The starting design is an antibody Fv set against a largely helical face of the La-type RNA-binding domain of the La-related protein 7 homolog from Euplotes aediculatus.

Target sequence: SKSPSLTIPKLQKQLEFYFSDANLYNDSFLRKLVLKSGEQRVEIETLLMFKKIRSLLKEHYGENYLILKANNDEYIKFICECVKGSRYIRLTKDKLAIKRKKKFDNRT

Starting design: VH: QVQLQQSGPRLVRPSQTLSLTCAISGDSDDDDFPAGSWIRQSPSRGLEWLGRTHPYPGVGDDYAVSVKSRITVNPDTSRNQFTLQLNSVTPEDTALYYCARSLLLPGRISFPFAYWGQGTLVTVSS VL: QSALTQPASVSGSPGQSITISCTGTSSYDSDYFIVSWYQQHPDKAPKVLLYEVNKRPSGVSSRFSGSKSGNTASLTISGLQAEDQADYHCSSLEDDYTIVFGGGTKLTVL

In silico complex, binder last:
């Protein structure tokens, strides 16, 4: 049997941090992405470029971190698992993006 | 239309640092951030991707293994440009250098280099 | 050399179809081998012809098509024209978002 992944809770916490009020007030890049979208969504494919996300994916997949050579479908599926059960973030209907459960109010 | 304009020296002495700049101009439909790659071309090695950078620190930089110990690619958002610095050059670094930008589209990982600079032939010689 | 292998040269006559191959090393998983193709005329920068194996950017002729079988991608040029004489390069994503190009293929139109 496969061991439970210790990476899932780490990734969930990292994703929740990215979408937190504290981070969005200080992170102009992510704030712009959230505010550009009518749904305040951020594409998972964009998040996969982030160093901390790539590092956690490498930790989880180890020697199998070859999936980036082709496309991101496997990583998107894994990120979707990491979002499940979060009290703060949710997946969009198409499961390609993440949004906050509470709409971001850009009032400082 | 997005245009990439390169600048920098065409002759560099061995052991020195090769520095090139890629300025981005024109309208862009798909990318508001100065990010891009450096690619060089020589008869012996063909096209060789060297590395890329992105202005958002969270994305980070990636470099080809062959040059990783000597290369830095930096964004300059205030001037809408990005730079290449290749340290400790040798005559083997003589090549035609291009800057290039990929098209990033939602829902895919495509890395087509849709925009290319004009190229700068750099000679490394005593 | 490169992790992507292309024939050094190919030739064809006007009106014919030709195919240029790009083969990845055994380290590529065939399900995840994704290739872009570039055309390069002398003294000019490369121009993207295809991405994601078979997708054409706006403005690229439908005479250029792409396919993949296993670790081999193919660029097909139908209705060969004199202006198709150029170098053709394939590229693919390598580990950790790094990129590799094939050695290039010189197409001669006879």
């Amino acid at each position: 049997s496969k061991s439970p992944s210790l990476t899932i809770p780490k990734l969930q916490k990292q994703l929740e941090f990215y979408f937190s009020d504290a981070n969005l007030y200080n992170d102009s890049f992510l704030r712009k992405l959230v505010l550009k979208s009518g749904e305040q969504r951020v594409e998972i494919e964009t998040l996969l470029m982030f160093k901390k996300i790539r590092s956690l994916l490498k930790e989880h997949y180890g020697e199998n971190y070859l999936i980036l050579k082709a496309n991101n479908d496997e990583y998107i599926k894994f990120i979707c698992e990491c979002v499940k059960g979060s009290r703060y973030i949710r997946l969009t209907k198409d499961k390609l993006a993440i949004k906050r459960k509470k709409k971001f109010d850009n009032r400082t | 239309q997005v245009q990439l304009q390169q600048s920098g020296p065409r002759l560099v002495r061995p052991s020195q640092t090769l520095s090139l700049t890629c300025a981005i101009s024109g309208d862009s439909d798909d990318d508001d951030f100065p990010a891009g790659s450096w690619i060089r071309q020589s008869p012996s090695r063909g096209l060789e991707w060297l590395g890329r950078t992105h202005p958002y620190p969270g994305v980070g930089d990636d470099y080809a293994v062959s040059v990783k110990s000597r290369i830095t690619v930096n964004p300059d958002t205030s001037r809408n440009q990005f730079t290449l610095q290749l340290n400790s050059v040798t005559p083997e670094d003589t090549a035609l250098y291009y800057c290039a930008r990929s098209l990033l589209l939602p829902g895919r990982i495509s890395f087509p280099f849709a925009y290319w600079g004009q190229g700068t032939l750099v000679t490394v010689s005593s | 050399q490169s992790a992507l292998t292309q024939p050094a040269s190919v030739s064809g006559s006007p009106g014919q179809s030709i195919t240029i191959s790009c083969t990845g090393t055994s380290s590529y998983d065939s399900d995840y081998f994704i290739v872009s193709w570039y055309q390069q005329h002398p003294d000019k920068a490369p121009k993207v012809l295809l991405y994601e194996v078979n997708k054409r950017p706006s403005g690229v002729s439908s005479r250029f098509s792409g396919s993949k079988s296993g670790n081999t991608a193919s660029l097909t040029i139908s209705g060969l024209q004199a202006e198709d004489q150029a170098d053709y390069h394939c590229s693919s994503l390598e580990d950790d978002y790094t990129i590799v190009f094939g050695g290039g293929t010189k197409l001669t139109v006879l």

Every structure and binding effect here is computed, and none is measured. Residues are numbered sequentially along each chain, without an antibody numbering scheme.

Heavy-chain Phe33, His54 and Tyr56 gather around target Phe29, while the CDR-H2 backbone hydrogen-bonds to target Lys51. CDR-H3 reaches target Glu45, Met49 and Asn72. Light-chain Tyr32 rests on target Ile67 and Ala70, and light-chain Asp96 forms salt bridges with target Arg54 and Lys58.

## Heavy-chain Gly58

What happens with tyrosine in place of heavy-chain Gly58? The prediction is about level, and the parent sequence, the best design so far, stays. Glycine shares a backbone hydrogen bond with target Lys51, but the tyrosine cannot be placed reliably enough to compare.

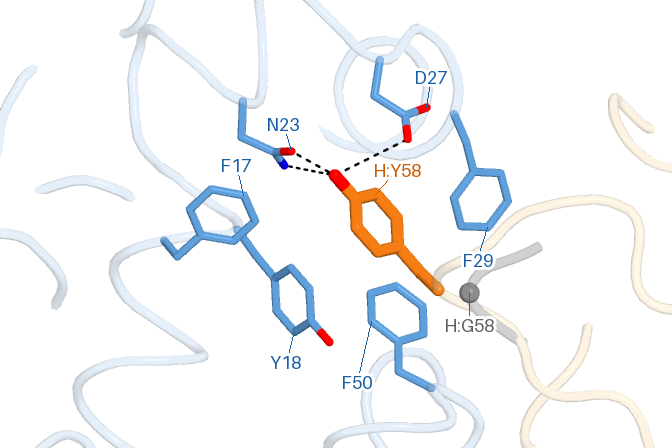
Tyrosine in place of heavy-chain Gly58 near target Asp27, Phe29 and Phe50, with the old residue gray, the new one orange and the target blue. Only one of the repeated predictions is pictured each time, with dashes for its possible hydrogen bonds; the discussion ignores those that don't recur across predictions.

## Light-chain Ser27 and Phe33

What about tryptophan in place of light-chain Ser27, with valine in place of light-chain Phe33? Predicted binding hardly moves, and neither mutation is kept. Position 27 has no lasting contact either way, and the valine only grazes target Ala70. Elsewhere, a salt bridge to target Lys36 appears as one to Lys58 goes.

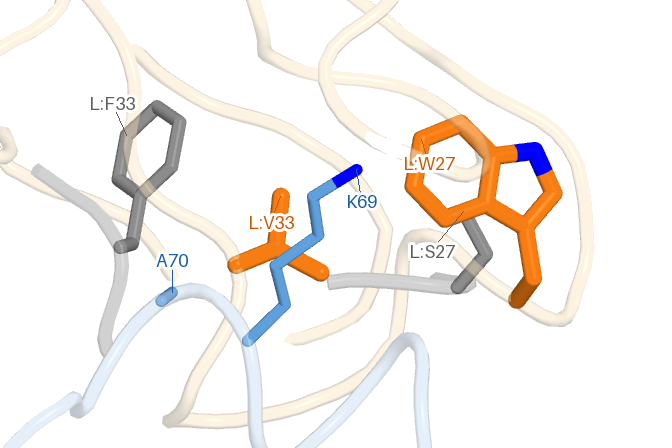
Tryptophan and valine in place of light-chain Ser27 and Phe33, with target Lys69 and Ala70.

## Heavy-chain Val59

How does glutamine fare in place of heavy-chain Val59? It comes out behind in the prediction. Valine lies against target Met49 and Phe50, a greasy patch that may suit a polar amide poorly, though the glutamine's position is uncertain.

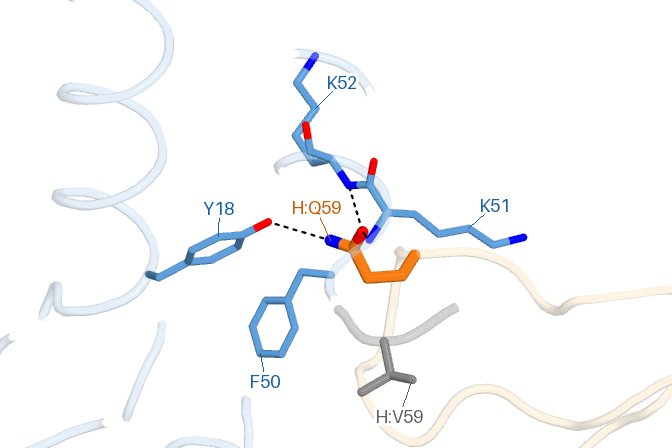
Glutamine in place of heavy-chain Val59 near target Phe50 and Lys51, with the old binder overlaid on the new pose.

## Light-chain Tyr32

And glutamate in place of light-chain Tyr32? This design is predicted to bind worse. The ring covers target Ile67 and Ala70, and a charge is plausibly a poor substitute there, but no dependable pose confirms it.

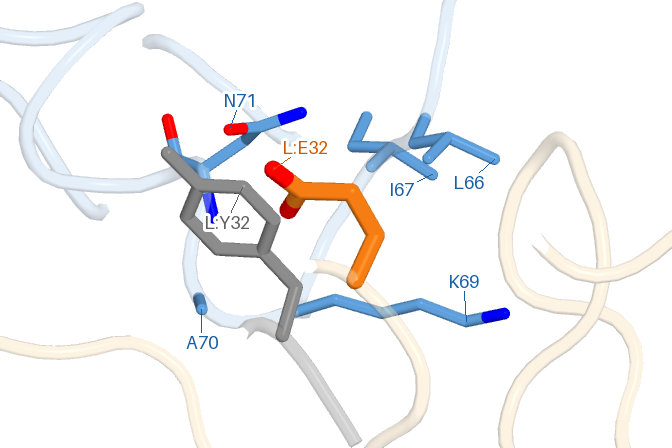
Glutamate in place of light-chain Tyr32, near target Ile67, Lys69 and Ala70.

## Light-chain Ile34

What does tyrosine do in place of light-chain Ile34? The modelled interface improves, and the mutation joins the parent sequence. Both residues merely brush target Ala70, so local contacts do not explain the gain. Farther off, heavy-chain Phe33 picks up target Thr46.

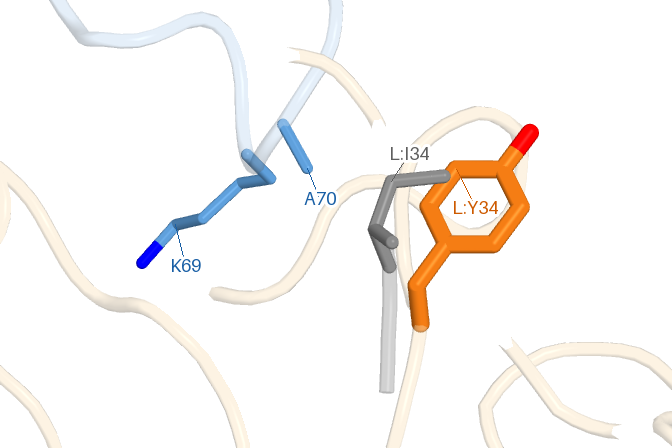
Tyrosine in place of light-chain Ile34, near target Lys69 and Ala70.

## Heavy-chain Gly107 and light-chain Asp96

What follows from threonine in place of heavy-chain Gly107 and isoleucine in place of light-chain Asp96? The pair comes out ahead in the prediction, and both are carried forward. Position 107 stays at the fringe of the interface. Position 96 trades a salt bridge with target Lys58 for packing against target Leu66, Asn72 and Tyr75. The pose shifts, and heavy-chain Gly60 gains a backbone hydrogen bond with target Met49. Burying the isoleucine may help, but this design cannot separate the two mutations.

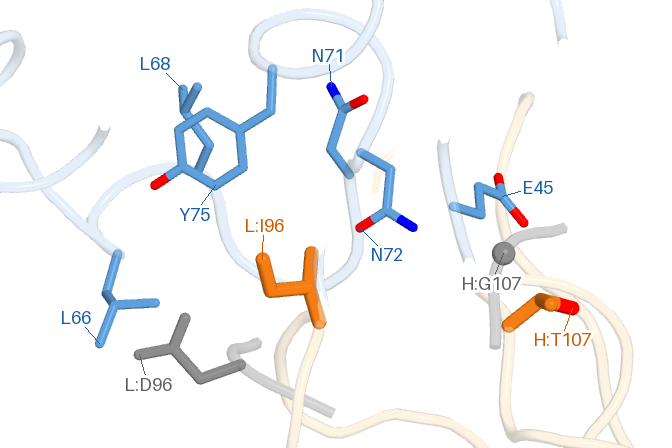
Threonine in place of heavy-chain Gly107 and isoleucine in place of light-chain Asp96 near target Glu45, Leu66 and Tyr75, with the old binder overlaid.

## Heavy-chain Val59 and light-chain Ile96

What if isoleucine stands in place of heavy-chain Val59, and aspartate in place of light-chain Ile96? The prediction is roughly unchanged, so the parent sequence stays. Isoleucine keeps valine's contacts with target Phe29 and Phe50. In a shifted pose, the aspartate leaves the target's Leu66 patch for salt bridges with Arg54 and Lys58 and a hydrogen bond to Tyr65, which may offset the lost packing.

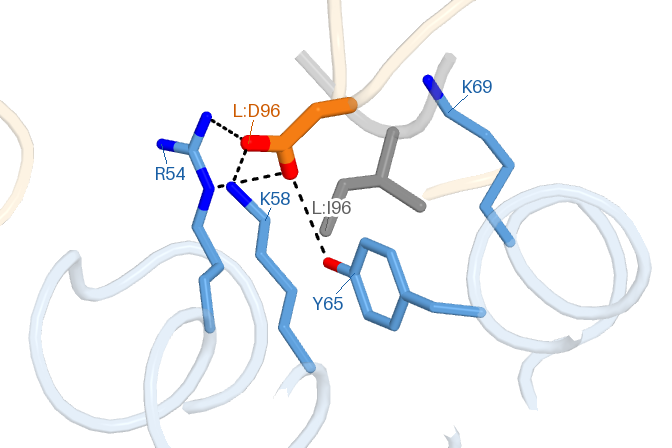
Aspartate in place of light-chain Ile96 near target Arg54, Lys58 and Tyr65, with the old binder overlaid.

## Heavy-chain Phe33

How does histidine do in place of heavy-chain Phe33? The modelled interface deteriorates. Phenylalanine nestles against target Phe29 and Leu33, whereas the more polar histidine finds no stable partner. New salt bridges to target Lys32 and Lys36 apparently cannot make up for this and for losses at heavy-chain Val59 and Arg108.

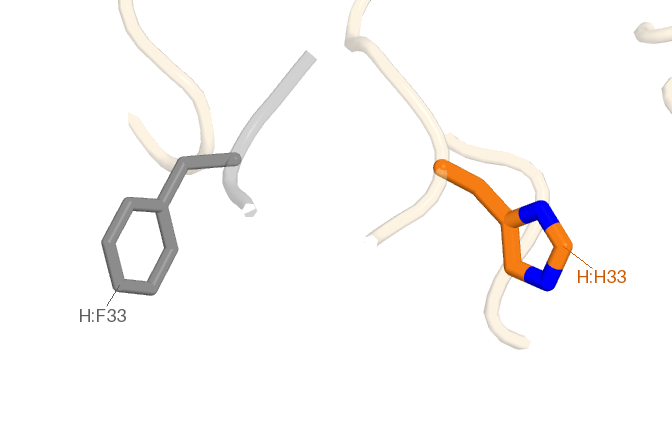
Histidine in place of heavy-chain Phe33, with the old binder overlaid and no target residue near enough to draw.

## Light-chain Tyr32 and Glu94

What comes of histidine in place of light-chain Tyr32, plus methionine in place of light-chain Glu94? Together they are predicted to bind worse. Histidine keeps the hydrogen bond to target Asp73, and methionine engages target Lys69 and Ala70 more closely than glutamate does. Heavy-chain Arg108 loses its packing against target Glu45, but the contacts offer no clear explanation.

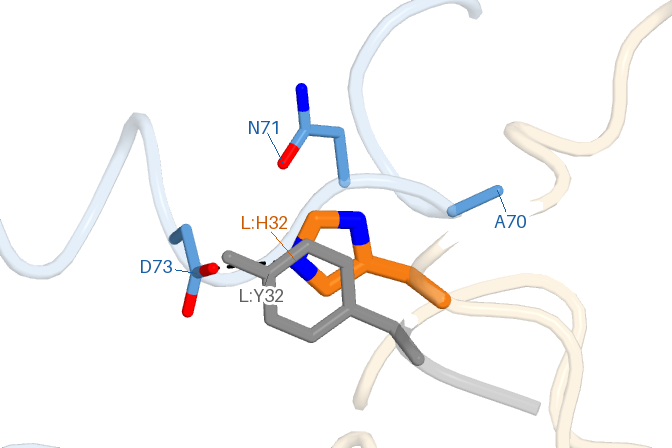
Histidine in place of light-chain Tyr32, with target Ala70, Asn71 and Asp73.

## Heavy-chain Arg108

What about tyrosine in place of heavy-chain Arg108? It falls far behind in the prediction. Arginine bridges target Glu45 and Asp73, and a neutral ring cannot pair with those charges. That is the likely cause, although the new pose is unresolved.

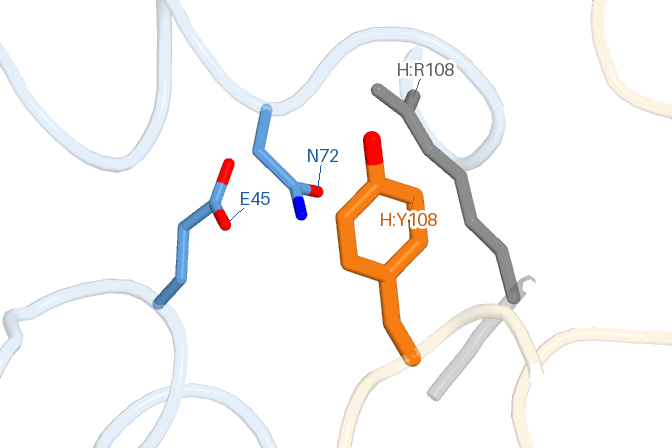
Tyrosine in place of heavy-chain Arg108, with target Glu45 and Asn72.

## Light-chain Glu94 and Asp95

Where do tyrosine in place of light-chain Glu94 and isoleucine in place of light-chain Asp95 lead? Predicted binding is about the same, and neither is kept. Position 94 still only skims the target, while position 95 moves from target Lys69 to Ile67 and Leu68. Lost heavy-chain packing against target Glu45 and Thr46 may cancel any gain.

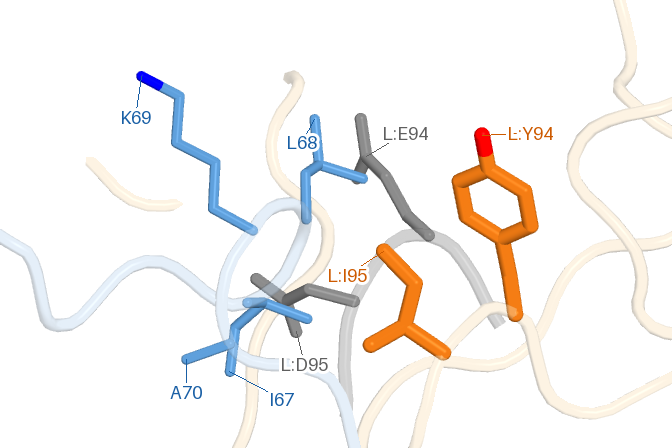
Tyrosine and isoleucine in place of light-chain Glu94 and Asp95, with target Ile67 through Ala70.

## Light-chain Ile96

What does aspartate in place of light-chain Ile96 do alone? The design is predicted to bind far worse. No trustworthy pose emerges, but isoleucine's fit against target Leu66, Asn72 and Tyr75 appears important to this parent sequence. The same aspartate is tolerated alongside heavy-chain Ile59, perhaps because that design settles into another pose with salt bridges.

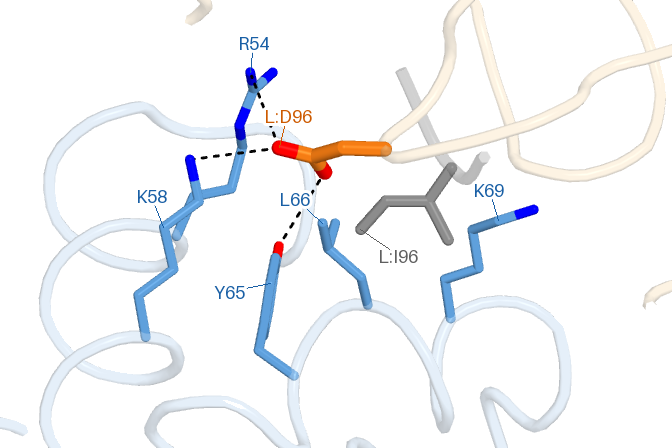
Aspartate in place of light-chain Ile96 near target Arg54, Lys58 and Leu66, with the old binder overlaid.

## Heavy-chain Leu105

And alanine in place of heavy-chain Leu105? This design is predicted to bind better and becomes the parent sequence. Leucine touches target Thr46, while alanine makes no lasting contact. Heavy-chain Val59 loses target Phe29, but heavy-chain Phe33 gains target Met49, and light-chain Ser27 and Tyr28 reach target Lys69. A smaller side chain may let other loops settle closer.

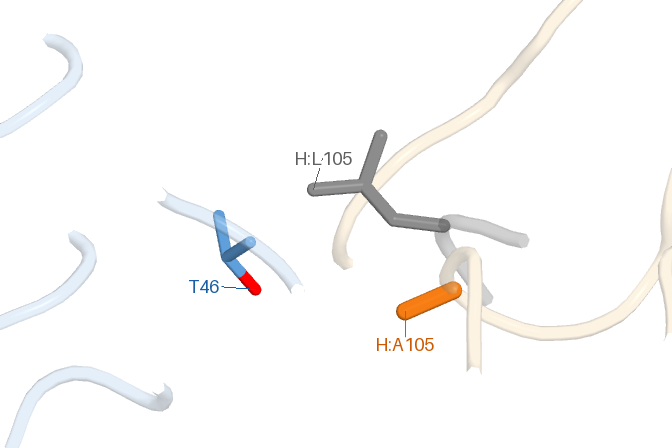
Alanine in place of heavy-chain Leu105, with target Thr46.

## Heavy-chain Val59 again

How does isoleucine in place of heavy-chain Val59 fare by itself? It roughly ties in the prediction, and valine stays. Isoleucine adds target Phe29 and Met49 to the existing Phe50 contact, but heavy-chain Phe33 loses target Met49, so the packing may simply be redistributed.

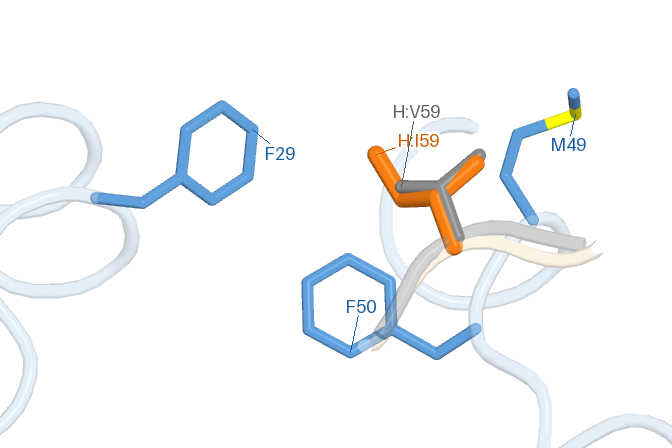
Isoleucine in place of heavy-chain Val59, with target Phe29, Met49 and Phe50.

## Heavy-chain Gly60

What happens with alanine in place of heavy-chain Gly60? The modelled interface holds about even, and glycine stays. The backbone hydrogen bond with target Met49 survives, and alanine also touches target Arg54. Gains at target Lys32 and Lys36 seem balanced by losses at Phe50 and Lys69.

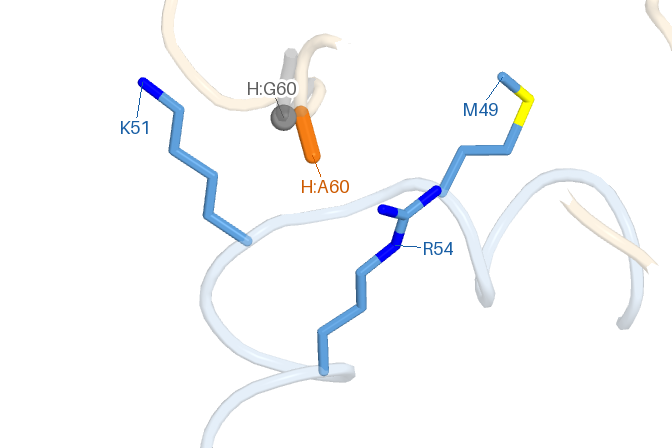
Alanine in place of heavy-chain Gly60, with target Met49, Lys51 and Arg54.

## Light-chain Tyr32 and Tyr97

What results from serine in place of light-chain Tyr32 and leucine in place of light-chain Tyr97? The modelled interface deteriorates sharply. Serine hydrogen-bonds to target Asn71 and Asp73 but lacks the ring's packing against Asp73. Leucine keeps target Met49 and Arg54, yet loses Leu66 and Leu48, including a hydrogen bond to the latter's backbone. Either mutation, or both, could be responsible.

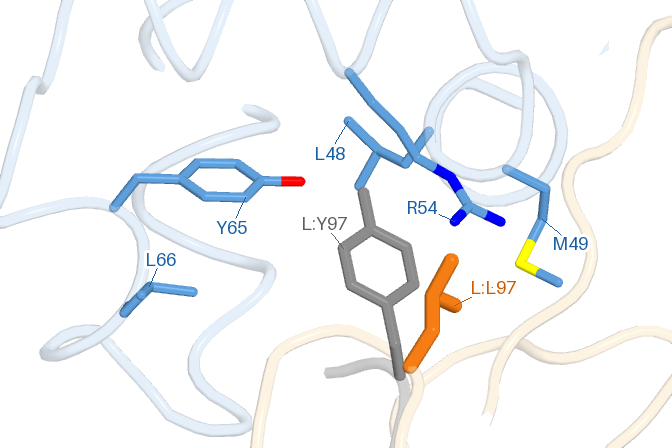
Leucine in place of light-chain Tyr97, with target Leu48, Met49, Arg54 and Leu66.

## What the target wants

The best design overall: VH: QVQLQQSGPRLVRPSQTLSLTCAISGDSDDDDFPAGSWIRQSPSRGLEWLGRTHPYPGVGDDYAVSVKSRITVNPDTSRNQFTLQLNSVTPEDTALYYCARSLLAPTRISFPFAYWGQGTLVTVSS VL: QSALTQPASVSGSPGQSITISCTGTSSYDSDYFYVSWYQQHPDKAPKVLLYEVNKRPSGVSSRFSGSKSGNTASLTISGLQAEDQADYHCSSLEDIYTIVFGGGTKLTVL

It carries threonine in place of Gly107 and alanine in place of Leu105 on the heavy chain, with tyrosine in place of Ile34 and isoleucine in place of Asp96 on the light chain. It is predicted to bind far better than the start, with moderate confidence in the modelled interface.

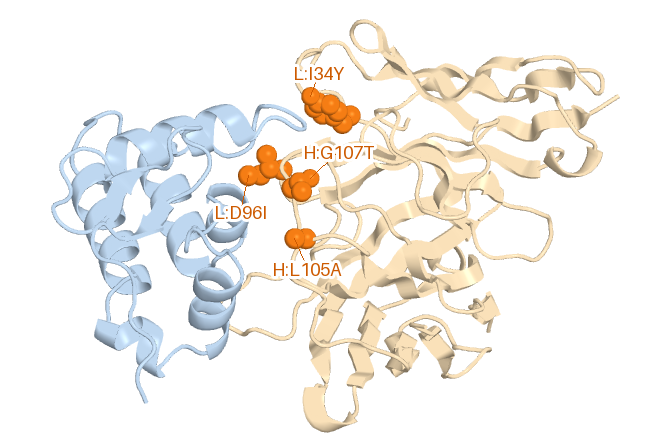
The final complex, with the target pale blue, the binder pale orange and the mutated side chains as orange spheres.

The predictions favor hydrophobic cover over target Phe29, Met49 and Phe50, supplied by heavy-chain Phe33, Tyr56 and valine or isoleucine at 59, beside backbone hydrogen bonds from CDR-H2. They favor a positive heavy-chain Arg108 between target Glu45 and Asp73, and a small residue at heavy-chain 105. On the light chain, they favor isoleucine at 96 against target Leu66 and Tyr75, tyrosines at 32 and 97 that both pack and hydrogen-bond, and tyrosine at 34 for reasons that remain unclear.

They disfavor polar replacements at heavy-chain 33 and 59, loss of the charge at heavy-chain 108, glutamate at light-chain 32, and a lone return to aspartate at light-chain 96. Extra salt bridges to target Lys32 or Lys36 are no reliable sign of better predicted binding.